# A nanobody against an antibiotic biosynthesis monooxygenase

The target was an antibiotic biosynthesis monooxygenase from Alphaproteobacteria, possibly a single domain of it: MRGITITYSFDGNEAEWQATIRTFIEAINADPEAAGKFTYQVAVADDGKSRVHWGRWDSAETLAHVQSQPYFQAFAPKVKQFAGETLTTTGHDITLKSSGW

The starting binder was a 116-residue nanobody: EVQLVESGGGQVETGGSLRLSCQASGSTSGIILTAWFRQRPGKEREFVATIYSKTGSTTYGSSVKGRFTISRDNAKSTVYLQMNSLKPEDTAVYYCYASEFLPHSWGQGTQVTVSS

Predicted structure:
């Protein structure tokens, strides 16, 4: 199982940011080929500005499916816009996890 | 951004073989995976094969497993799809796909035609 961590700083329009994230999360949950196979979490750090996304997927097929969907194609440019030059991405091999993940 | 150029499509008889190539250019160090998709006549685009950049691990669609092999040549920034034991059902436009997660790229596609 592989995943990605995305971090950035954001101090723009919070309502727009929340709506964008919510739309993506809801689309994942509604997609039978993604739900339970592609999981995604988004957090706001205690400073109110730093944002963390953590995504993981069971297979390369699942990732390629999600990324070919209109809902991902709408989401990705918005995150790049929100993050500007502060965007950092790191790929991971998820080797260990507790139950419930 | 990454640009992708496919080649190697064409016409072949049932039972024949072809090798598709996908050459990546631009800033390729961020690619997480490269994949092949295909669009058969009247069908939606479907997954064929993928290779992870870091590990070299591969995954195949059920209809091509055992017949198709995805591989890479990092020195040439090229990913290949070896297609063996081709069937008329494999007739499609084949697309190369590369993901850097947020940025992603599609090639323009290459036609594969398998005759009876």
């Amino acid at each position: 199982m592989r995943g990605i961590t995305i971090t950035y700083s954001f101090d723009g329009n919070e309502a727009e940011w929340q709506a964008t994230i919510r739309t993506f999360i809801e689309a994942i949950n509604a997609d039978p080929e993604a739900a339970g196979k592609f999981t995604y979490q988004v957090a706001v750090a205690d400073d109110g500005k730093s944002r963390v996304h953590w995504g993981r997927w069971d297979s390369a097929e699942t990732l390629a499916h999600v990324q070919s969907q209109p809902y991902f194609q709408a989401f990705a440019p918005k995150v790049k816009q929100f993050a500007g030059e502060t965007l950092t991405t790191t790929g991971h091999d998820i080797t260990l996890k507790s139950s419930g993940w | 951004e990454v640009q992708l150029v496919e080649s190697g499509g064409g016409q072949v008889e049932t039972g024949g073989s072809l090798r598709l190539s996908c050459q990546a250019s631009g800033s390729t160090s961020g690619i997480i995976l490269t994949a092949w998709f295909r669009q058969r006549p009247g069908k939606e685009r479907e997954f064929v094969a993928t290779i992870y950049s870091k590990t070299g691990s591969t995954t195949y669609g059920s209809s091509v497993k055992g017949r198709f092999t995805i591989s890479r040549d990092n020195a040439k920034s090229t990913v290949y799809l070896q297609m063996n034991s081709l069937k008329p059902e494999d007739t499609a436009v084949y697309y190369c796909y590369a993901s850097e997660f947020l940025p992603h790229s599609w090639g323009q596609g290459t036609q594969v035609t398998v005759s009876s």

The site combined a helical stretch of the target, running from A60 through Q67 and F72 to K80, with neighboring strands bearing R2, I4, I6 and W57. The nanobody began with CDR3 against both helices and strands, and with CDR1, CDR2 and framework residues around target A60 to A64. Numbering is sequential along each chain and follows no antibody scheme.

All structures and changes in binding described here were computed, and none was measured at the bench. Each design was compared with the baseline, the best sequence up to that point, and all mutations were in the binder.

## Around target Q67 and W57

The first design carried Y97R, replacing a CDR3 tyrosine that hydrogen-bonded to target Q67. It scored below the baseline, and the complex could not be placed reliably. Arginine can also donate hydrogen bonds, but a flexible, charged chain is probably a poor substitute for a ring that holds its hydroxyl in a fixed position.

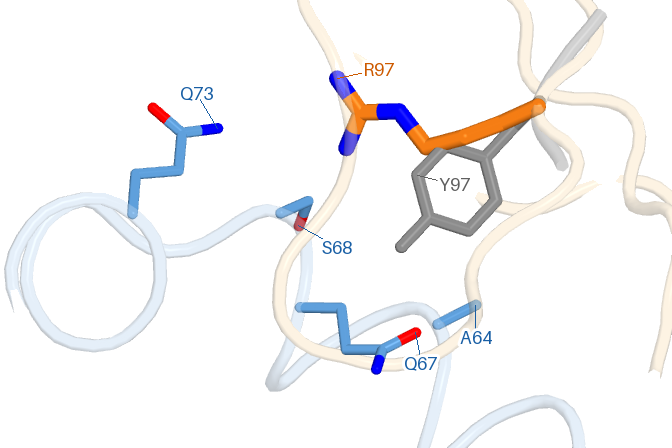
Y97R, laid onto the earlier pose near target A64, Q67, S68 and Q73, with the old side chain gray, the new one orange and target residues blue. These views use one predicted model apiece and draw its polar contacts as dashes; only those that persist from model to model count as bonds in the text.

Y52W was then paired with Y97T. In CDR2, Y52 lay against target R2 and A60 and hydrogen-bonded to W57 and the A60 backbone, while Y97 had its bond to Q67. The calculation disfavored the pair and gave no dependable pose. Threonine may be too short to reach Q67, and tryptophan adds bulk while giving up the hydroxyl, so either could have been responsible.

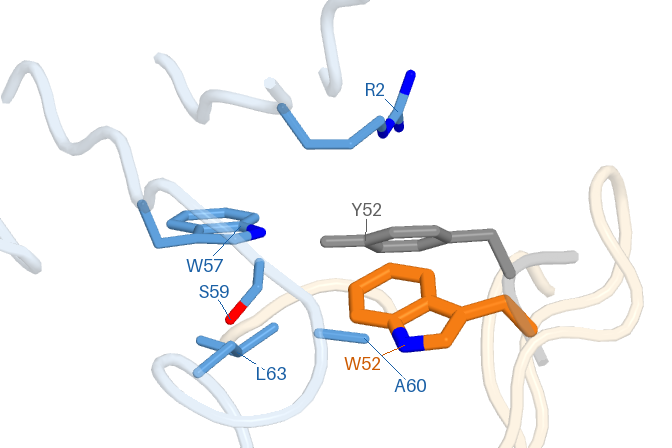
Y52W beside target R2, W57, S59, A60 and L63.

The next design combined I32N, at a CDR1 residue that only grazed target I4, with S99E, at a CDR3 serine hydrogen-bonded to Q67. Predicted affinity decreased, and the binding geometry became uncertain. A long, charged glutamate might not fit where the small serine did, although the loss of the hydrophobic isoleucine could also have mattered.

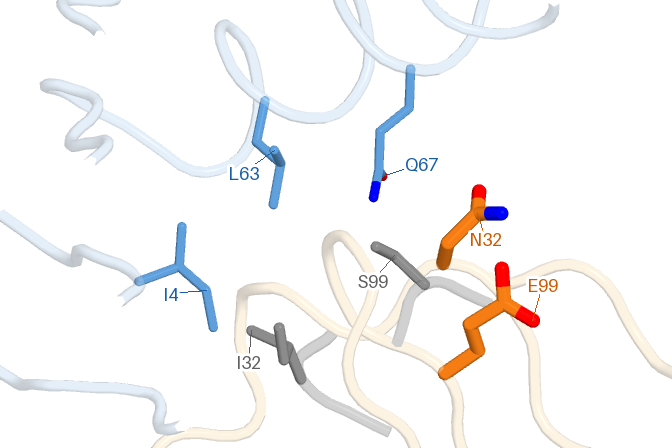
S99E and I32N with target I4, L63 and Q67.

Y52L, on its own, replaced the tyrosine that touched target R2, W57 and A60. This also scored below the baseline, with no trustworthy pose to inspect. Leucine cannot make the tyrosine's hydrogen bonds, and its branched shape may suit this spot poorly; the result did not distinguish these explanations.

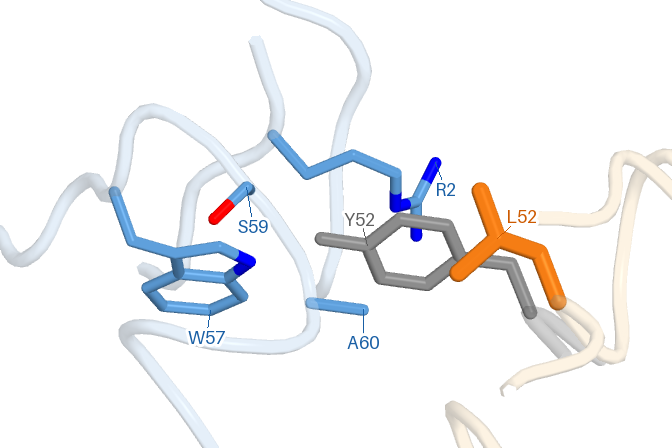
Y52L near target R2, W57, S59 and A60.

T50A and F101L came together. T50 rested on target A60, while F101 sat in a hydrophobic pocket lined by target I4, I6, F38, Y40, W57, L63 and F72, its backbone bonded to Q67. The modelled interface was essentially unchanged, and the baseline stayed. A50 hardly reached A60, L101 touched I4 and G91 and kept the backbone bond, and binder L102 lost contact with V79. That so much packing could go at no net cost suggested that the ring contributed less than its many contacts implied.

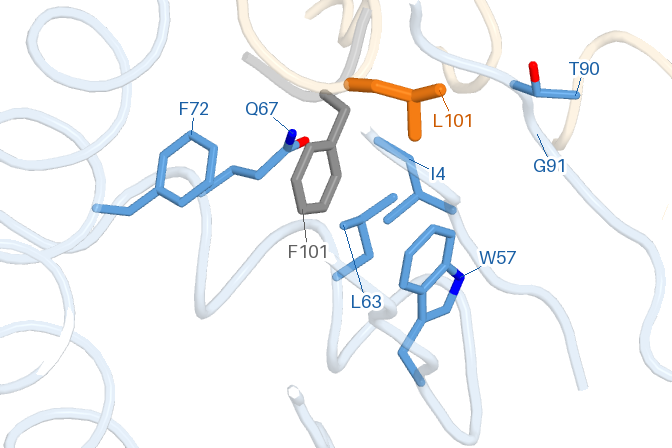
F101L among target I4, W57, L63, Q67, F72, T90 and G91.

L33W and Y97E altered a CDR1 leucine lying on target L63 and the tyrosine bonded to Q67. The modelled interface deteriorated, leaving no well-defined complex. Tryptophan may have crowded the helix, but the loss of Y97, common to other designs that fared poorly, could have been enough.

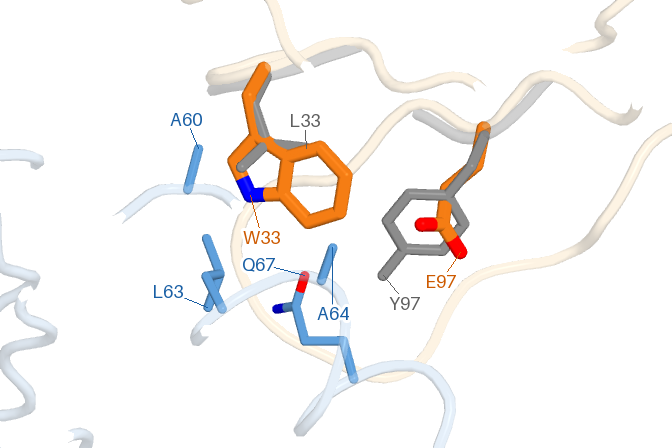
L33W and Y97E, laid onto the earlier pose, with target A60, L63, A64 and Q67.

## The CDR3 loop

P103S changed a proline that made only glancing contact with target K80. Predicted affinity increased sharply, and this design became the baseline. The serine itself merely brushed Q67 and K80, but contacts shifted elsewhere: binder I32 settled onto target I4 and W57, H104 met Q67, and Y52 lost both its packing and its hydrogen bond at A60. Proline restricts the backbone and lacks an amide hydrogen, so replacing it plausibly let CDR3, and with it the whole nanobody, sit more comfortably.

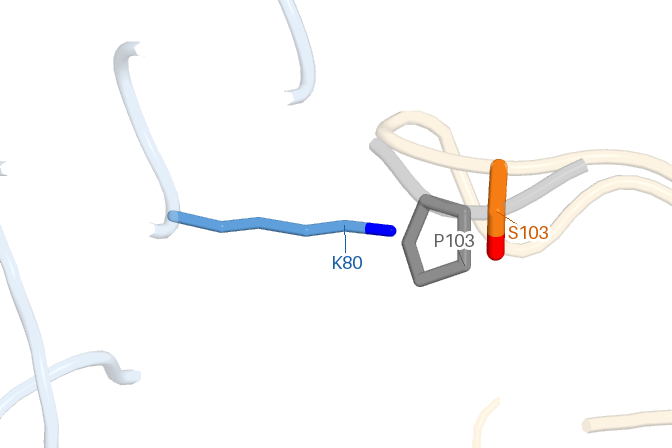
P103S next to target K80.

On that background, F101A removed the ring from the hydrophobic pocket, and H104Q replaced a histidine resting on target Q67. The design scored about level with the baseline and was not kept. A101 touched target I4, I6 and T89, and the backbone bond to Q67 now came from binder E100. Q104 lay against Q67 and hydrogen-bonded to its backbone and to S68. The new bonds may have offset lost packing, or both mutations may have been nearly neutral.

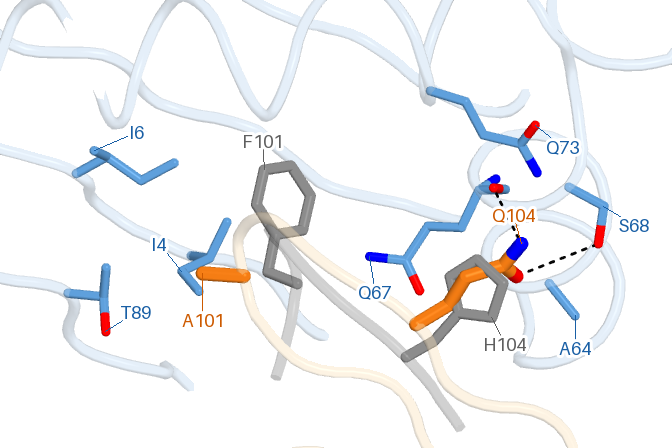
F101A and H104Q with target I4, I6, A64, Q67, S68, Q73 and T89.

S99A removed just the hydroxyl that bonded to target Q67. The calculation strongly disfavored it. Alanine scarcely touched Q67, binder I32 slipped off I4, and a new backbone bond from E100 to Q67 did not compensate. With so small a change, the simplest inference was that the serine's hydrogen bond helped anchor the loop.

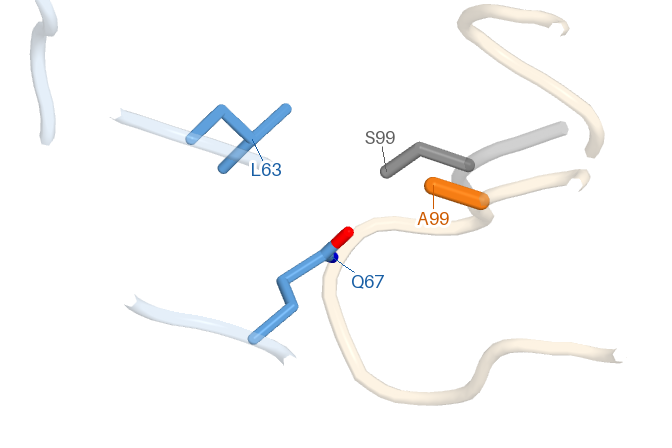
S99A beside target L63 and Q67.

## The target's strands and adjoining pocket

Y52A and F101A trimmed two aromatic residues at once, the tyrosine that touched target R2 and bonded to W57, and the phenylalanine in the pocket. The modelled interface improved, and both alanines entered the baseline alongside S103. A52 still touched R2, and A101 lay on I4, I6 and T89. Meanwhile the backbone of binder I32 gained a hydrogen bond to R2, and binder T55 packed against and bonded to target D93. Less bulk may have let CDR1 and CDR2 approach the strands, though this design alone could not apportion the credit.

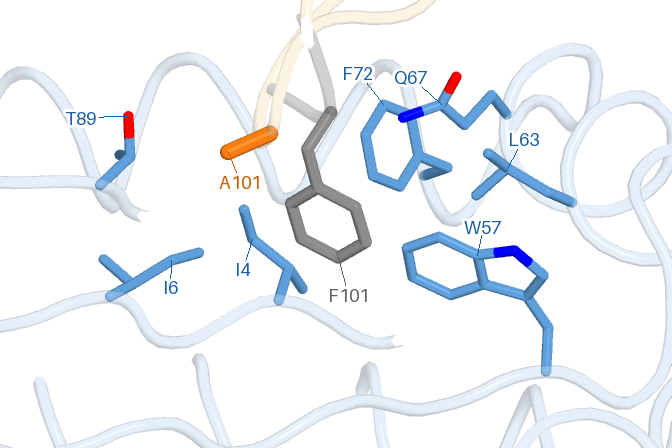
F101A with target I4, I6, W57, L63, Q67, F72 and T89.

A101S and S103G followed. The alanine touched target I4, I6 and T89, and the serine lightly contacted Q67, F72 and K80. Predicted affinity decreased, even though S101 kept those neighbors and added a hydrogen bond to T89, while G103 still grazed Q67 and F72. A hydroxyl beside two isoleucines may cost more to strip of water than its bond repays, or glycine may have made the loop too flexible.

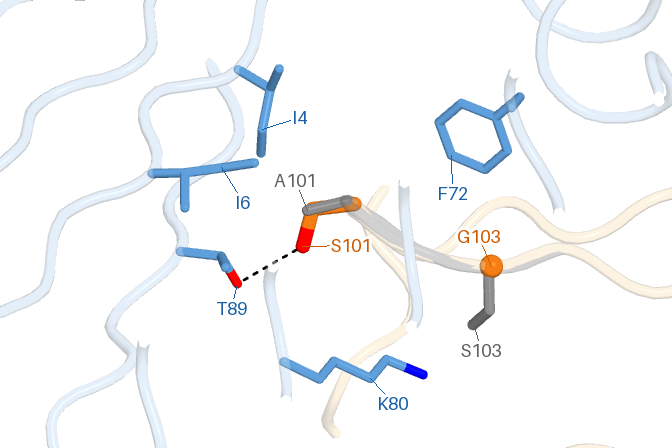
A101S and S103G near target I4, I6, F72, K80 and T89.

A52G was combined with L102N. A52 touched target R2, and L102 sat among target I6, A76, V79, K80 and L87. The design scored far below the baseline and had no credible pose. Placing a polar amide in that largely hydrophobic patch seemed the likelier cause, but a glycine loosening CDR2 could not be excluded.

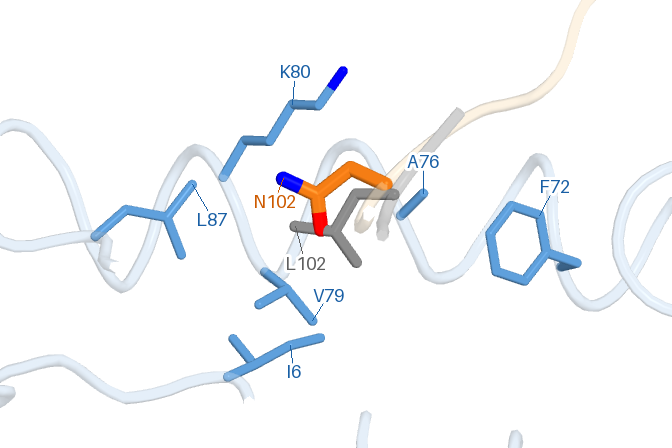
L102N, laid onto the earlier pose, among target I6, F72, A76, V79, K80 and L87.

I32L and T55V involved two residues facing the strands: I32 packed on target I4 and W57 and bonded to R2 through its backbone, and T55 bonded to D93. Predicted affinity barely moved, so the baseline was retained. L32 kept only the I4 contact, and V55 just skimmed R2 and D93. The contacts did not explain the tie, which cautioned against treating either lost hydrogen bond as essential.

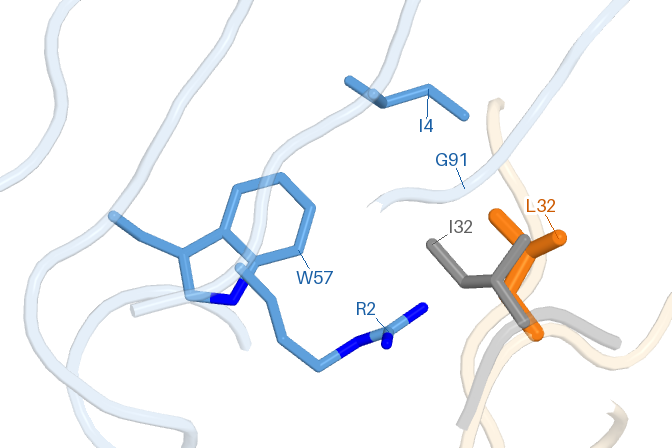
I32L with target R2, I4, W57 and G91.

A52Y put the original tyrosine back in place of the alanine touching target R2. The modelled interface deteriorated. Y52 regained its bond to W57, and binder L33 and H104 picked up contacts with A60 and Q73, but the I32 bond to R2, the T55 bond to D93 and the packing of binder F47 on A60 all disappeared. This single mutation showed that alanine was preferred at 52 in this background, probably because the ring held the binder away from the strands.

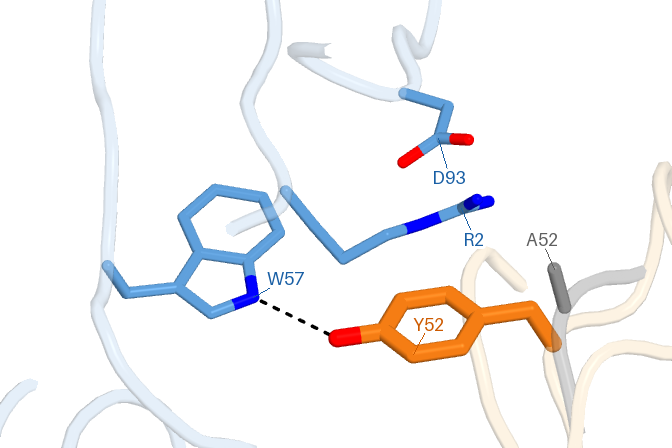
A52Y beside target R2, W57 and D93.

## CDR1 and the far side of CDR3

L33Q and H104Q introduced two glutamines. L33 had been lying on target L63, while H104 packed on Q67 and bonded to its backbone. The calculation favored the design, which became the baseline. Q33 now lay against target R2 and hydrogen-bonded to it, and Q104 preserved the histidine's contacts while adding a bond to S68. A neutral amide that both donates and accepts hydrogen bonds should suit these polar partners. Neither mutation was tested alone, so the gain belonged to the pair.

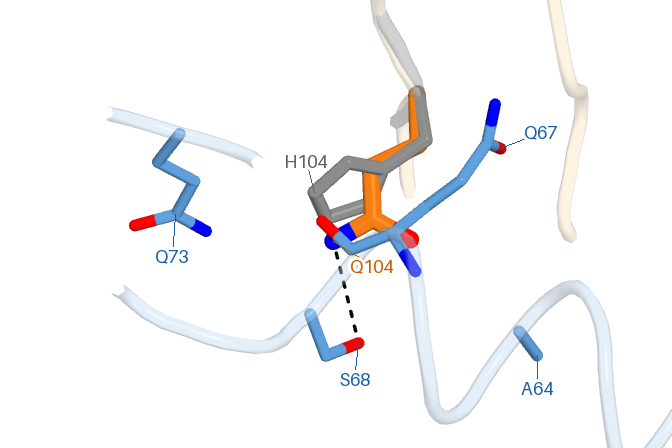
H104Q with target A64, Q67, S68 and Q73.

L102P and S103N changed the leucine in the patch around target I6, V79 and L87, and the serine that grazed Q67, F72 and K80. Predicted affinity decreased steeply, and no reliable arrangement of the complex emerged. Proline would both shorten the hydrophobic side chain and constrain the loop. That fitted the earlier result with L102N, although both designs carried a second mutation.

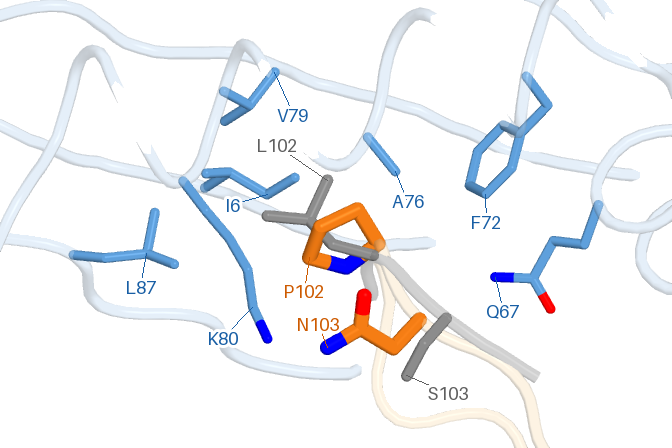
L102P and S103N among target I6, Q67, F72, A76, V79, K80 and L87.

## The complex as a whole

The best design carried L33Q, Y52A, F101A, P103S and H104Q. It scored far above the starting nanobody, and its interface was predicted with confidence.

Its sequence was: EVQLVESGGGQVETGGSLRLSCQASGSTSGIIQTAWFRQRPGKEREFVATIASKTGSTTYGSSVKGRFTISRDNAKSTVYLQMNSLKPEDTAVYYCYASEALSQSWGQGTQVTVSS

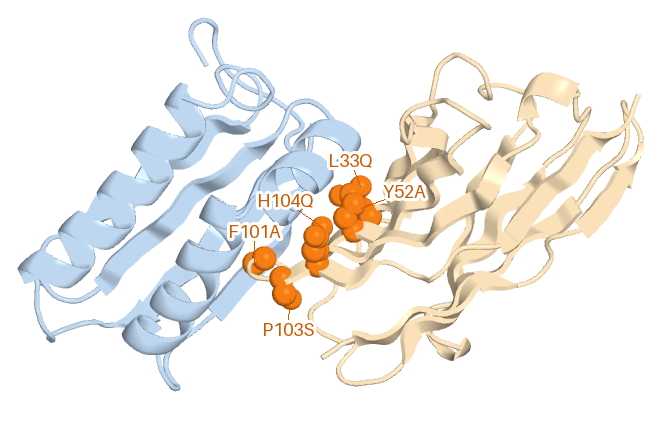
The whole final complex, with the target pale blue, the binder pale orange and the side chains that differ from the start as orange spheres.

## What this target wants

The predictions favored a binder organized around target Q67, with hydrogen bonds from Y97, S99, the E100 backbone and Q104. The evidence was clearest for the tyrosine at 97 and the small hydroxyl at 99. They also favored keeping leucine at 102, against target I6, A76, V79, K80 and L87, and serine over proline at 103. Framework residues F37, F47 and W106 covered the helix around target A60 to A64 but were never varied.

Toward the strands, the calculation preferred alanine at 52 once 101 was also alanine, and the pocket needed no aromatic ring. Isoleucine or leucine at 32 packed on target I4. Glutamines at 33 and 104, reaching target R2 and S68, were favored together, while the bond from T55 to D93 appeared dispensable.

On these predictions, the things to avoid are charged replacements at 97 or 99, loss of the hydroxyl at 99, a polar residue or proline at 102, proline at 103, and a large ring at 52 beside the alanine at 101. An added hydrogen bond was no guarantee of a better modelled interface, and the largest gain came from a residue that hardly touched the target.